# Nanobody design against a DUF4354 family protein from Pseudomonas aeruginosa

Target sequence: PPAISRFFTLLPLGISHPLSVFARQGDKGSVSVGDKHFRTQAFKVRLVNAAKSEISLKNSCLVAQSAAGQSFRLDTVDEELTADTLKPGASVEGDAIFASEDDAVYGASLVRLSDRCK

Starting nanobody, numbered sequentially along the chain: QVQLQESGGGSVQAGGSLKLSCAASGRTFRLMLMGWFRQAPGQDREFVATIWRSGITYYADSVKGRFTISRDNAKNTGYLQMNSLKPEDTAVYYCAALRWGQPGFTEDDAYWGQGTQVTVSS

The two are predicted to dock like this:
Amino acid sequence: PPAISRFFTLLPLGISHPLSVFARQGDKGSVSVGDKHFRTQAFKVRLVNAAKSEISLKNSCLVAQSAAGQSFRLDTVDEELTADTLKPGASVEGDAIFASEDDAVYGASLVRLSDRCK
Amino acid sequence: QVQLQESGGGSVQAGGSLKLSCAASGRTFRLMLMGWFRQAPGQDREFVATIWRSGITYYADSVKGRFTISRDNAKNTGYLQMNSLKPEDTAVYYCAALRWGQPGFTEDDAYWGQGTQVTVSS
């Protein structure tokens, strides 16, 4: 399977609520529009809250990365992965699609949550 | 299965403006790409503009600076604001959409609206 990644969010009061992000590569694709040729890389993503408390995802977004450290913005995502919160013990899964104007996104090998979602 | 319905077409004098809407219904929750194409009589269908769910846009050179594509993902609706219209913009305008899970974007892979007429008189 593709790369698996985990992110931990620590709250000021010492609460640990590990959120795990599991991802594997899905289909590659391309879309030609005018003189531009965009490439897409799908991932099957599962988010798991193994903590005893609810985790907020409102300010989080999925980012794909290559081994070389390039990051790619999420373009399209299944509704299951857009929840604002994730209850204790819950998991959600769905497809997420990342894109680039060249073929760099094909090198994406892991997915993480980011708090920089501009 | 996605249905697209265009609205907002009509007749306007050169230099005028129109705003087209494209309402999507059916299985609309993951529309990756929405776009506009146009076709004048006797001509091939021409790309106008496209917008990704993420908000990234692309325009044909002939409309850059005059047309603005946008979308409201919560309403499953795309828009094309057309300013500084010219007689050569006269065409039937078609909305197109691609739901994710498709490997590419072609006329055979996209959902298409029935079209709305835009007529620009000099």

All structures and outcomes here are computed by a predictive model, not measured in an assay.

## CDR2 and the neighbouring loops

What does W52S do in the binder's CDR2?

Result: The mutant is predicted to bind worse. In the starting design, W52 lies against target V31, F38, T40 and D75, and with serine the model cannot place the nanobody reliably. In this parent, the broad ring probably supplies contact that a small side chain cannot replace.

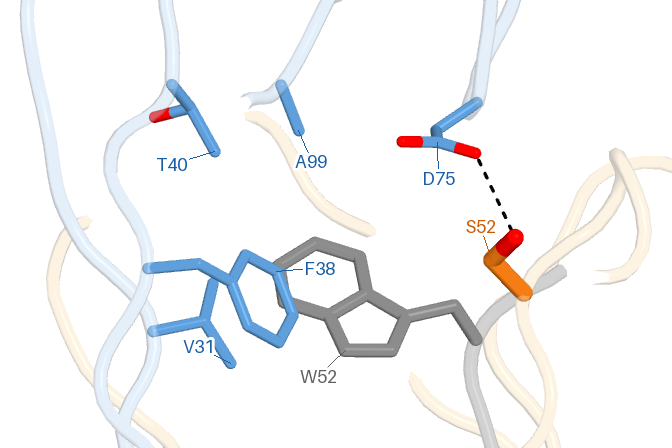
W52S near target V31, F38, T40 and D75, with the old side chain gray, the new one orange and target residues blue. Each close-up shows one of several predicted models, with close polar atoms joined by dashes; the text follows the consensus of the predictions, so the two can differ.

How does R30K+P103T, spanning CDR1 and CDR3, fare?

Result: The calculation favors it, and it becomes the parent. Lysine keeps the arginine's salt bridge to target D78 and adds contact with target T76. The backbone hydrogen bond from binder position 103 moves from target S30 to S32, and binder M32 now meets target V31. Either change could be responsible for the gain.

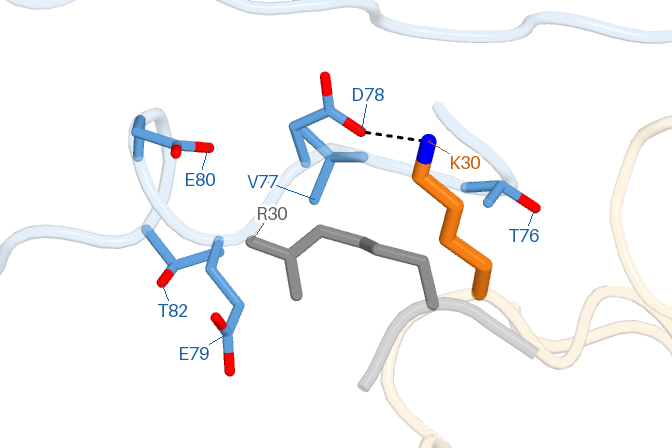
R30K beside target T76, D78 and E79.

What about R53G+S54N, two neighbours in CDR2?

Result: Predicted binding is far worse. In the parent, R53 rests on target T76, while S54 touches and hydrogen-bonds to target D75. The mutant has no dependable placement. Asparagine may be too large for the serine's spot, or glycine may loosen the loop.

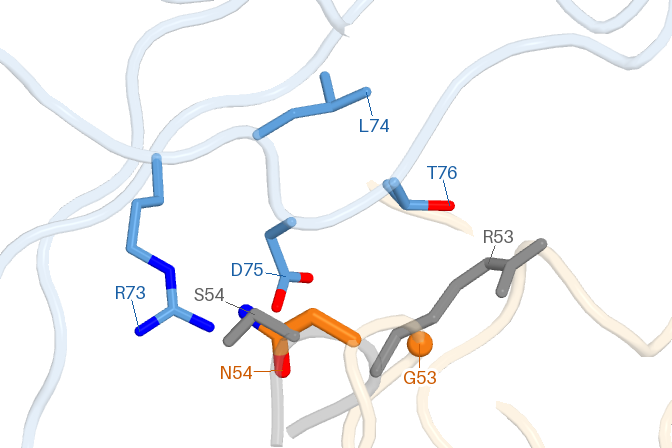
R53G+S54N near target R73, L74, D75 and T76.

What happens with F29S+R53S, in CDR1 and CDR2?

Result: This mutant is predicted to bind better and takes over as parent. Binder position 29 gives up its contact with target E79, and binder F47 loses target G34. However, S53 touches both D75 and T76 of the target, where arginine reached only T76. A short polar side chain may let the loop settle closer, though the two changes are not tested apart.

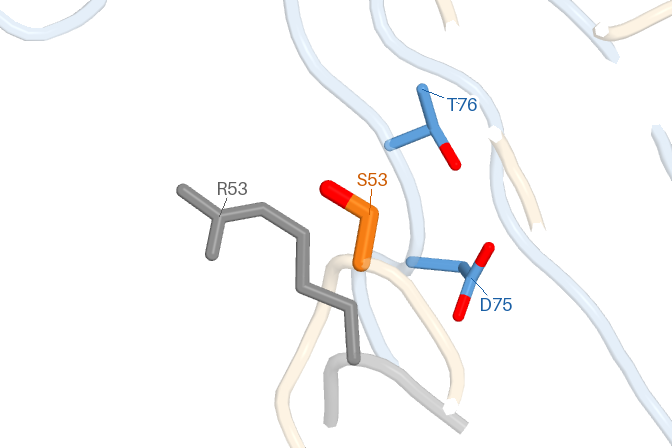
R53S beside target D75 and T76.

## The contacts around target V31, V33 and I97

How does the calculation treat L33R+W100I, in CDR1 and CDR3?

Result: It is strongly disfavored. The parent's L33 sits against target V31, and its W100 spreads over target D27, G29, T40, A42 and I97. The mutant cannot be positioned with confidence. Putting a charge against valine and shrinking a broad ring are both plausible costs.

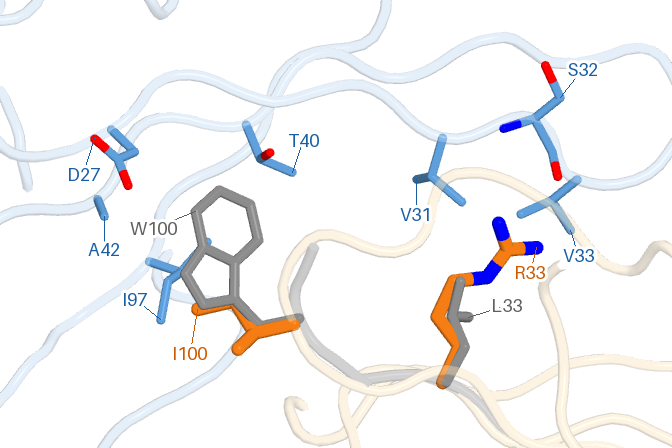
L33R+W100I laid onto the parent's pose, near target D27, V31, A42 and I97.

What does T50A+S53P do within CDR2?

Result: The model predicts worse binding. Alanine only grazes target V33, which threonine contacts well, while proline keeps the contacts with target D75 and T76. Binder F47 regains target G34, but W52 loses target T40 and W100 loses target G29. Thinner contact at V33 or a stiffer loop could explain the decline.

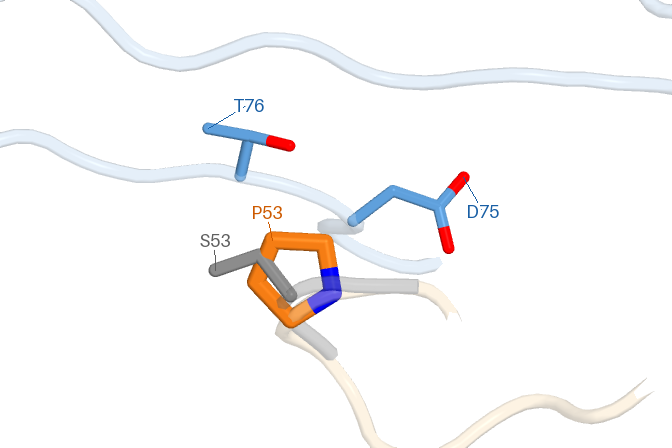
S53P beside target D75 and T76.

What if two binder tryptophans are exchanged, as in W52F+W100L?

Result: The mutant is expected to bind far worse. F52 keeps target F38 and D75 but lets go of V31, T40 and A99. L100 retains only target I97 from the tryptophan's wide footprint. Both replacements are still hydrophobic, which suggests that greasiness alone does not make up for lost reach.

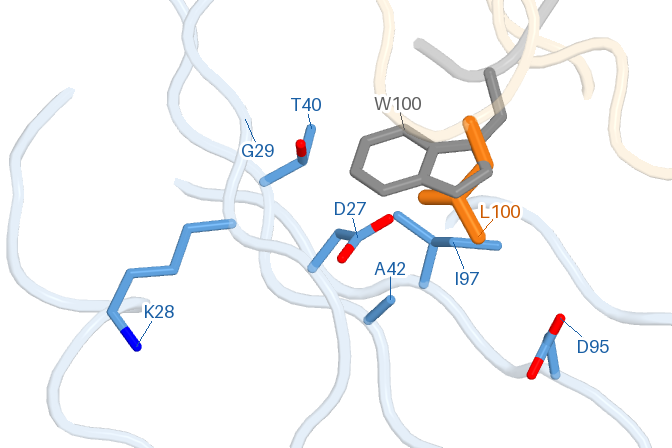
W100L near target D27, G29, T40, A42 and I97.

## CDR2 at target D75 and F38, with changes elsewhere

Where does S54K+G104M, in CDR2 and CDR3, stand against the parent?

Result: It falls far behind in predicted binding. The parent's S54 hydrogen-bonds to target D75 through both backbone and side chain, and G104 just brushes target V31 and S32. No reliable complex emerges for the mutant. Lysine might seem a natural partner for aspartate, but its length may spoil a close fit, and methionine may crowd the space left by glycine.

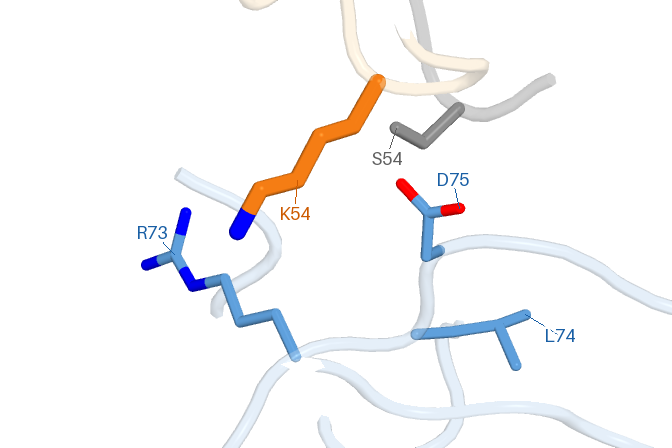
S54K near target R73, L74 and D75.

What comes of L33G+T50S, which trims side chains in CDR1 and CDR2?

Result: The calculation strongly disfavors the pair. Binder L33 and T50 cover target V31 and V33 respectively, and after the trimming the model finds no convincing arrangement. Glycine removes a whole side chain and serine removes a methyl group, so both valines probably lose nonpolar cover.

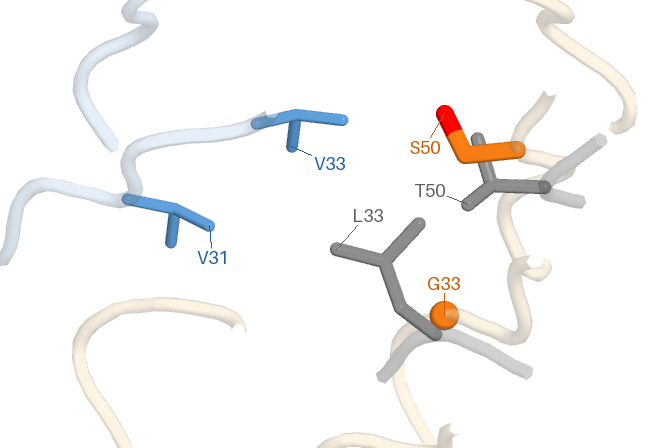
L33G+T50S beside target V31 and V33.

And W52L+T103I, in CDR2 and CDR3?

Result: Binding is predicted to be much worse. The parent's W52 reaches target V31, F38, T40, D75 and A99, and T103 makes a backbone hydrogen bond with target S32. The mutant's position is too uncertain to read contacts from. Leucine offers neither the ring's breadth nor a polar group for D75, which may matter, but the isoleucine could also disturb CDR3.

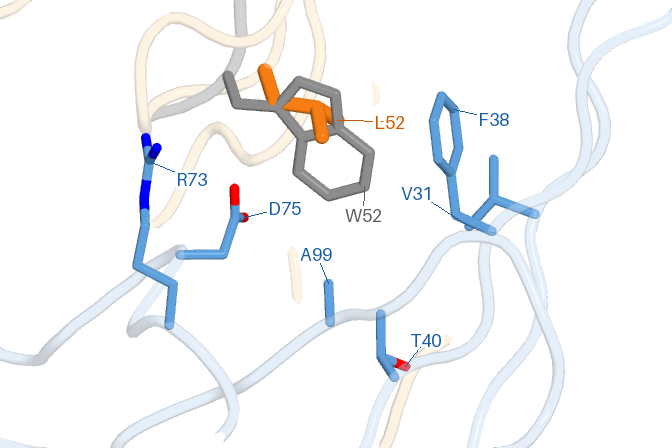
W52L near target V31, F38, T40, D75 and A99.

What is the effect of I56M+L98I, two hydrophobic exchanges in CDR2 and CDR3?

Result: Predicted binding is about the same, and the parent is retained. I56 lies against target R73, whereas methionine only skims R73 and F38. Binder position 98 touches target V31 lightly with either side chain, and W100 loses target G29. These modest contacts seem to tolerate a similar residue.

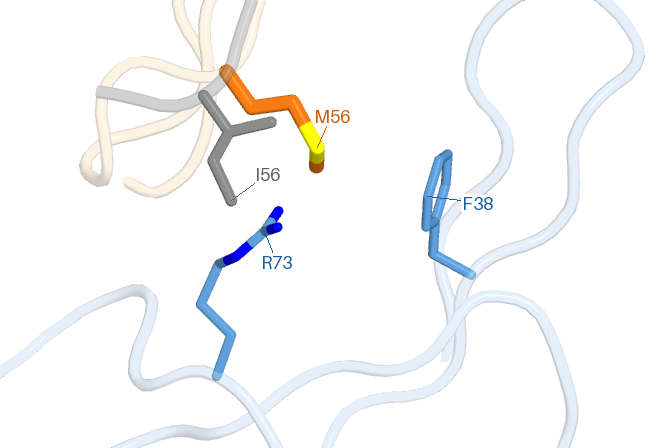
I56M beside target F38 and R73.

How does K30R+Y58E, in CDR1 and CDR2, compare?

Result: It is heavily disfavored by the calculation. The parent's K30 forms salt bridges with target D78 and D95, and Y58 leans on target K36 and F38. The mutant finds no trustworthy placement. Arginine keeps the charge and paired with D78 in the starting design, so losing the aromatic ring at 58 is the likelier cause, although neither change is isolated.

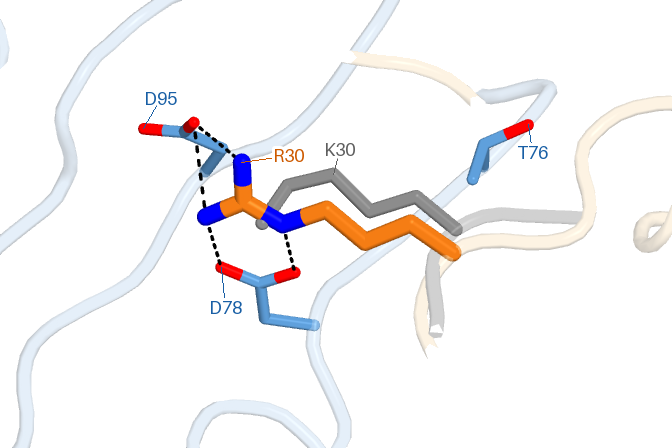
K30R near target T76, D78 and D95.

What happens when both CDR2 changes keep a ring, as in W52H+Y58F?

Result: The mutant is predicted to bind far worse. Binder W52 and Y58 both touch target F38 in the parent, and the model cannot settle on a complex once they are replaced. Histidine covers less surface than tryptophan, and phenylalanine lacks the tyrosine hydroxyl. Either loss might count, and simply keeping rings does not appear to be enough.

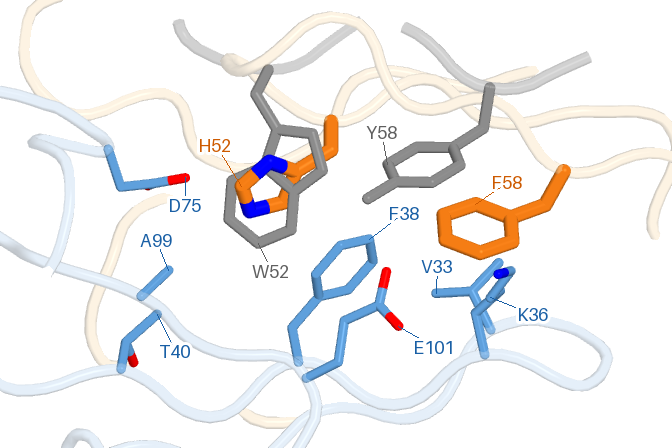
W52H+Y58F near target V33, K36, F38, D75 and E101.

What does T50W+I56A do, enlarging one CDR2 side chain and shrinking another?

Result: The calculation puts it far below the parent. W50 still touches target V33, A56 loses target R73, and the nanobody shifts. New contacts join binder S53 to target T76, Y58 to target E101 and F105 to target V31. Meanwhile, binder M32 and W52 leave V31, and T103 loses its hydrogen bond to target S32. The bulky ring may push the binder out of place.

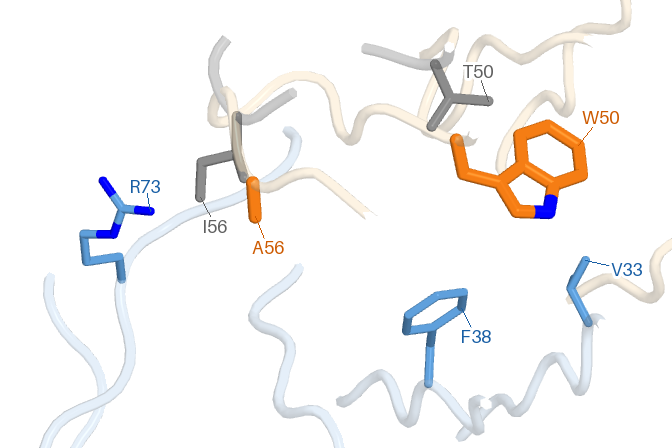
T50W+I56A near target V33, F38 and R73.

How about S54E+L98R, which adds charges to CDR2 and CDR3?

Result: Much worse binding is predicted, with no credible placement of the nanobody. Glutamate replaces the serine that hydrogen-bonds to target D75, so it would bring like charges together. Arginine would put a charge where leucine brushes the nonpolar target V31. Both are plausible penalties.

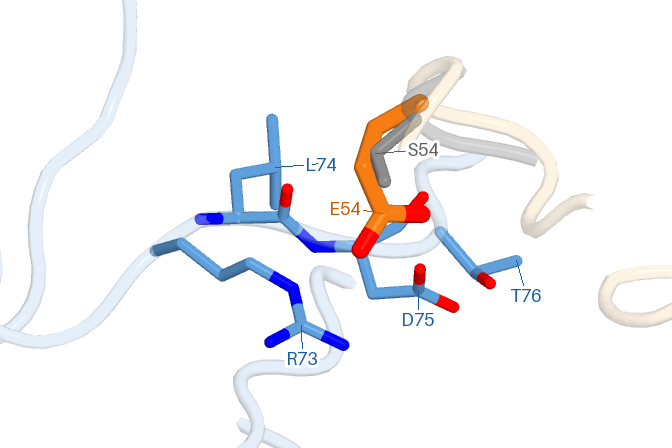
S54E laid onto the parent's pose, near target R73, L74, D75 and T76.

What does W52S do in the present parent, which carries F29S+R30K+R53S+P103T?

Result: It is favored by the calculation and becomes the new parent. S52 gives up target V31, T40 and A99, but still touches F38 and now hydrogen-bonds to D75. Binder M32 and L33 gain contact with target F38, M32 leaving V31, and binder F47 regains target G34. The backbone-to-backbone bonds from S54 to target D75 and from T103 to target S32 are lost.

The same change is disfavored in the starting design, so its effect depends on the surrounding sequence. Perhaps the earlier changes let CDR1 close in on F38 once the ring is gone. Phenylalanine, leucine and histidine may be too large to allow this, though each was tried only alongside another change.

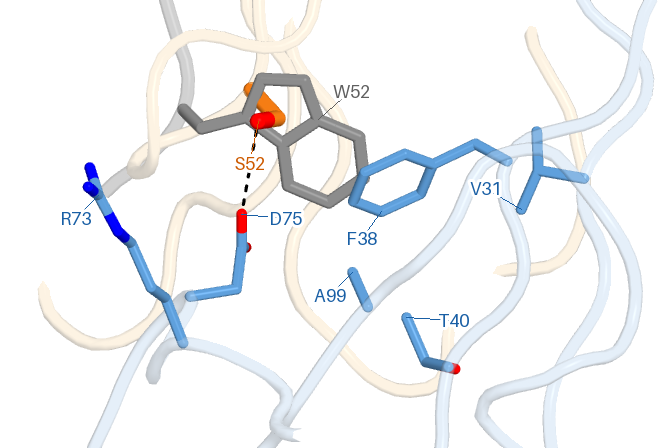
W52S near target V31, F38, T40, D75 and A99.

## The patch formed by target V31, V33 and F38

What follows from T50W+L98I, in CDR2 and CDR3?

Result: This mutant is predicted to bind far worse. The parent's T50 meets target V33 and L98 meets target V31, but the mutant has no well-defined position. Suspicion falls on the tryptophan, since both mutants containing it fare badly, while L98I was part of a neutral pair in an earlier parent.

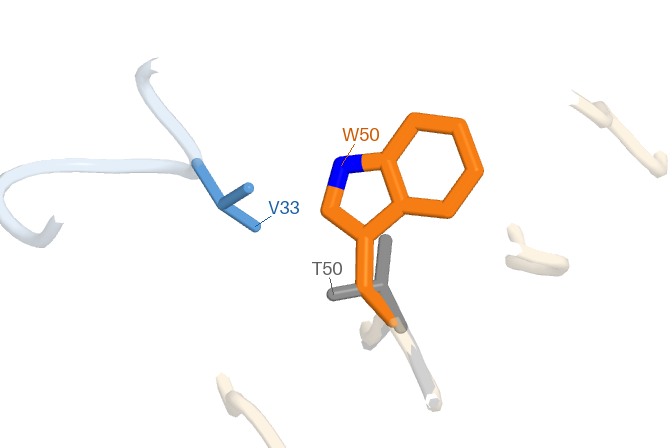
T50W laid onto the parent's pose, beside target V33.

What does L33F do on its own in CDR1?

Result: The calculation strongly disfavors it. Leucine touches target V31 and F38, while phenylalanine keeps only V31. Binder S53 gains a hydrogen bond to target T76, but S54 loses its hydrogen bonds to target D75, and Y58 loses its bond to the backbone of target H37. The rigid ring probably fits poorly and displaces CDR2. Together with the arginine and glycine mutants, this suggests that position 33 needs leucine's size and shape as well as its nonpolar character.

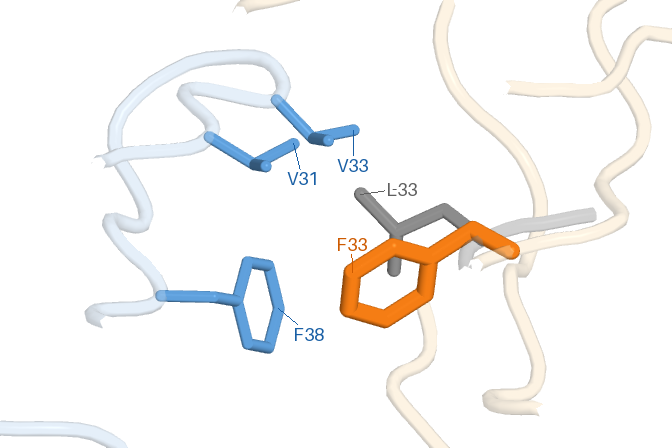
L33F beside target V31, V33 and F38.

How does Y58N+T106S, in CDR2 and CDR3, turn out?

Result: Predicted binding is worse. Y58 touches target V33, K36, H37, F38 and E101 and hydrogen-bonds to the H37 backbone. Asparagine keeps only K36 and a hydrogen bond to the V33 backbone, while binder F105 picks up contact with V33. Binder position 106 has no lasting target contact with either residue, so the smaller footprint at 58 is the more likely explanation.

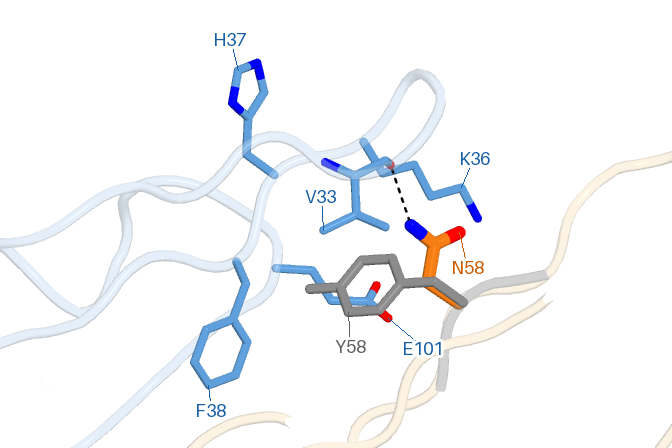
Y58N near target V33, K36, H37, F38 and E101.

## What this target wants from a binder

The best design carries F29S+R30K+W52S+R53S+P103T. It is predicted to bind far better than the start, and its modelled interface is moderately confident.

Final sequence: QVQLQESGGGSVQAGGSLKLSCAASGRTSKLMLMGWFRQAPGQDREFVATISSSGITYYADSVKGRFTISRDNAKNTGYLQMNSLKPEDTAVYYCAALRWGQTGFTEDDAYWGQGTQVTVSS

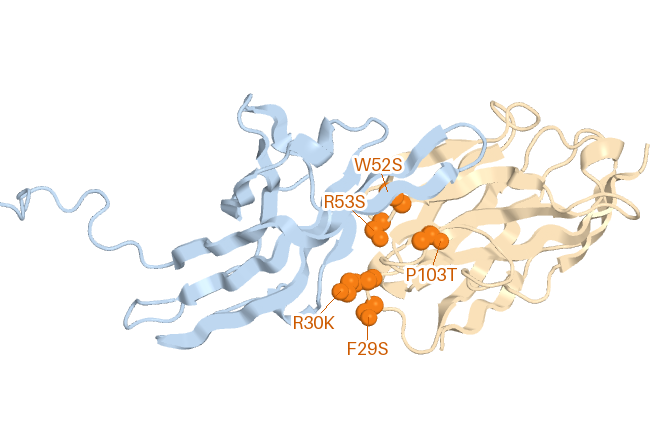
The whole final complex, with the target pale blue, the binder pale orange and side chains that differ from the start shown as orange spheres.

The predictions favor a positive side chain at binder position 30, where lysine pairs with target D78 and D95. Around target D75 they favor small polar residues, with serines at 52, 53 and 54 all hydrogen-bonding to it through side chain or backbone. Serine at 52 is favored only with the other retained changes present.

Over target V31, V33 and F38, the favored binder offers closely fitting nonpolar surface from M32, L33, F47, T50 and L98. Two large aromatics extend the interface: Y58 along target K36 to F38 and E101, and W100 against target D27, A42 and I97.

The predictions argue against phenylalanine at binder position 33. With less certainty, because the changes come in pairs, they also argue against shrinking 33, 50, 58 or 100, adding bulk at 50 or 54, and placing charges against the target's valines.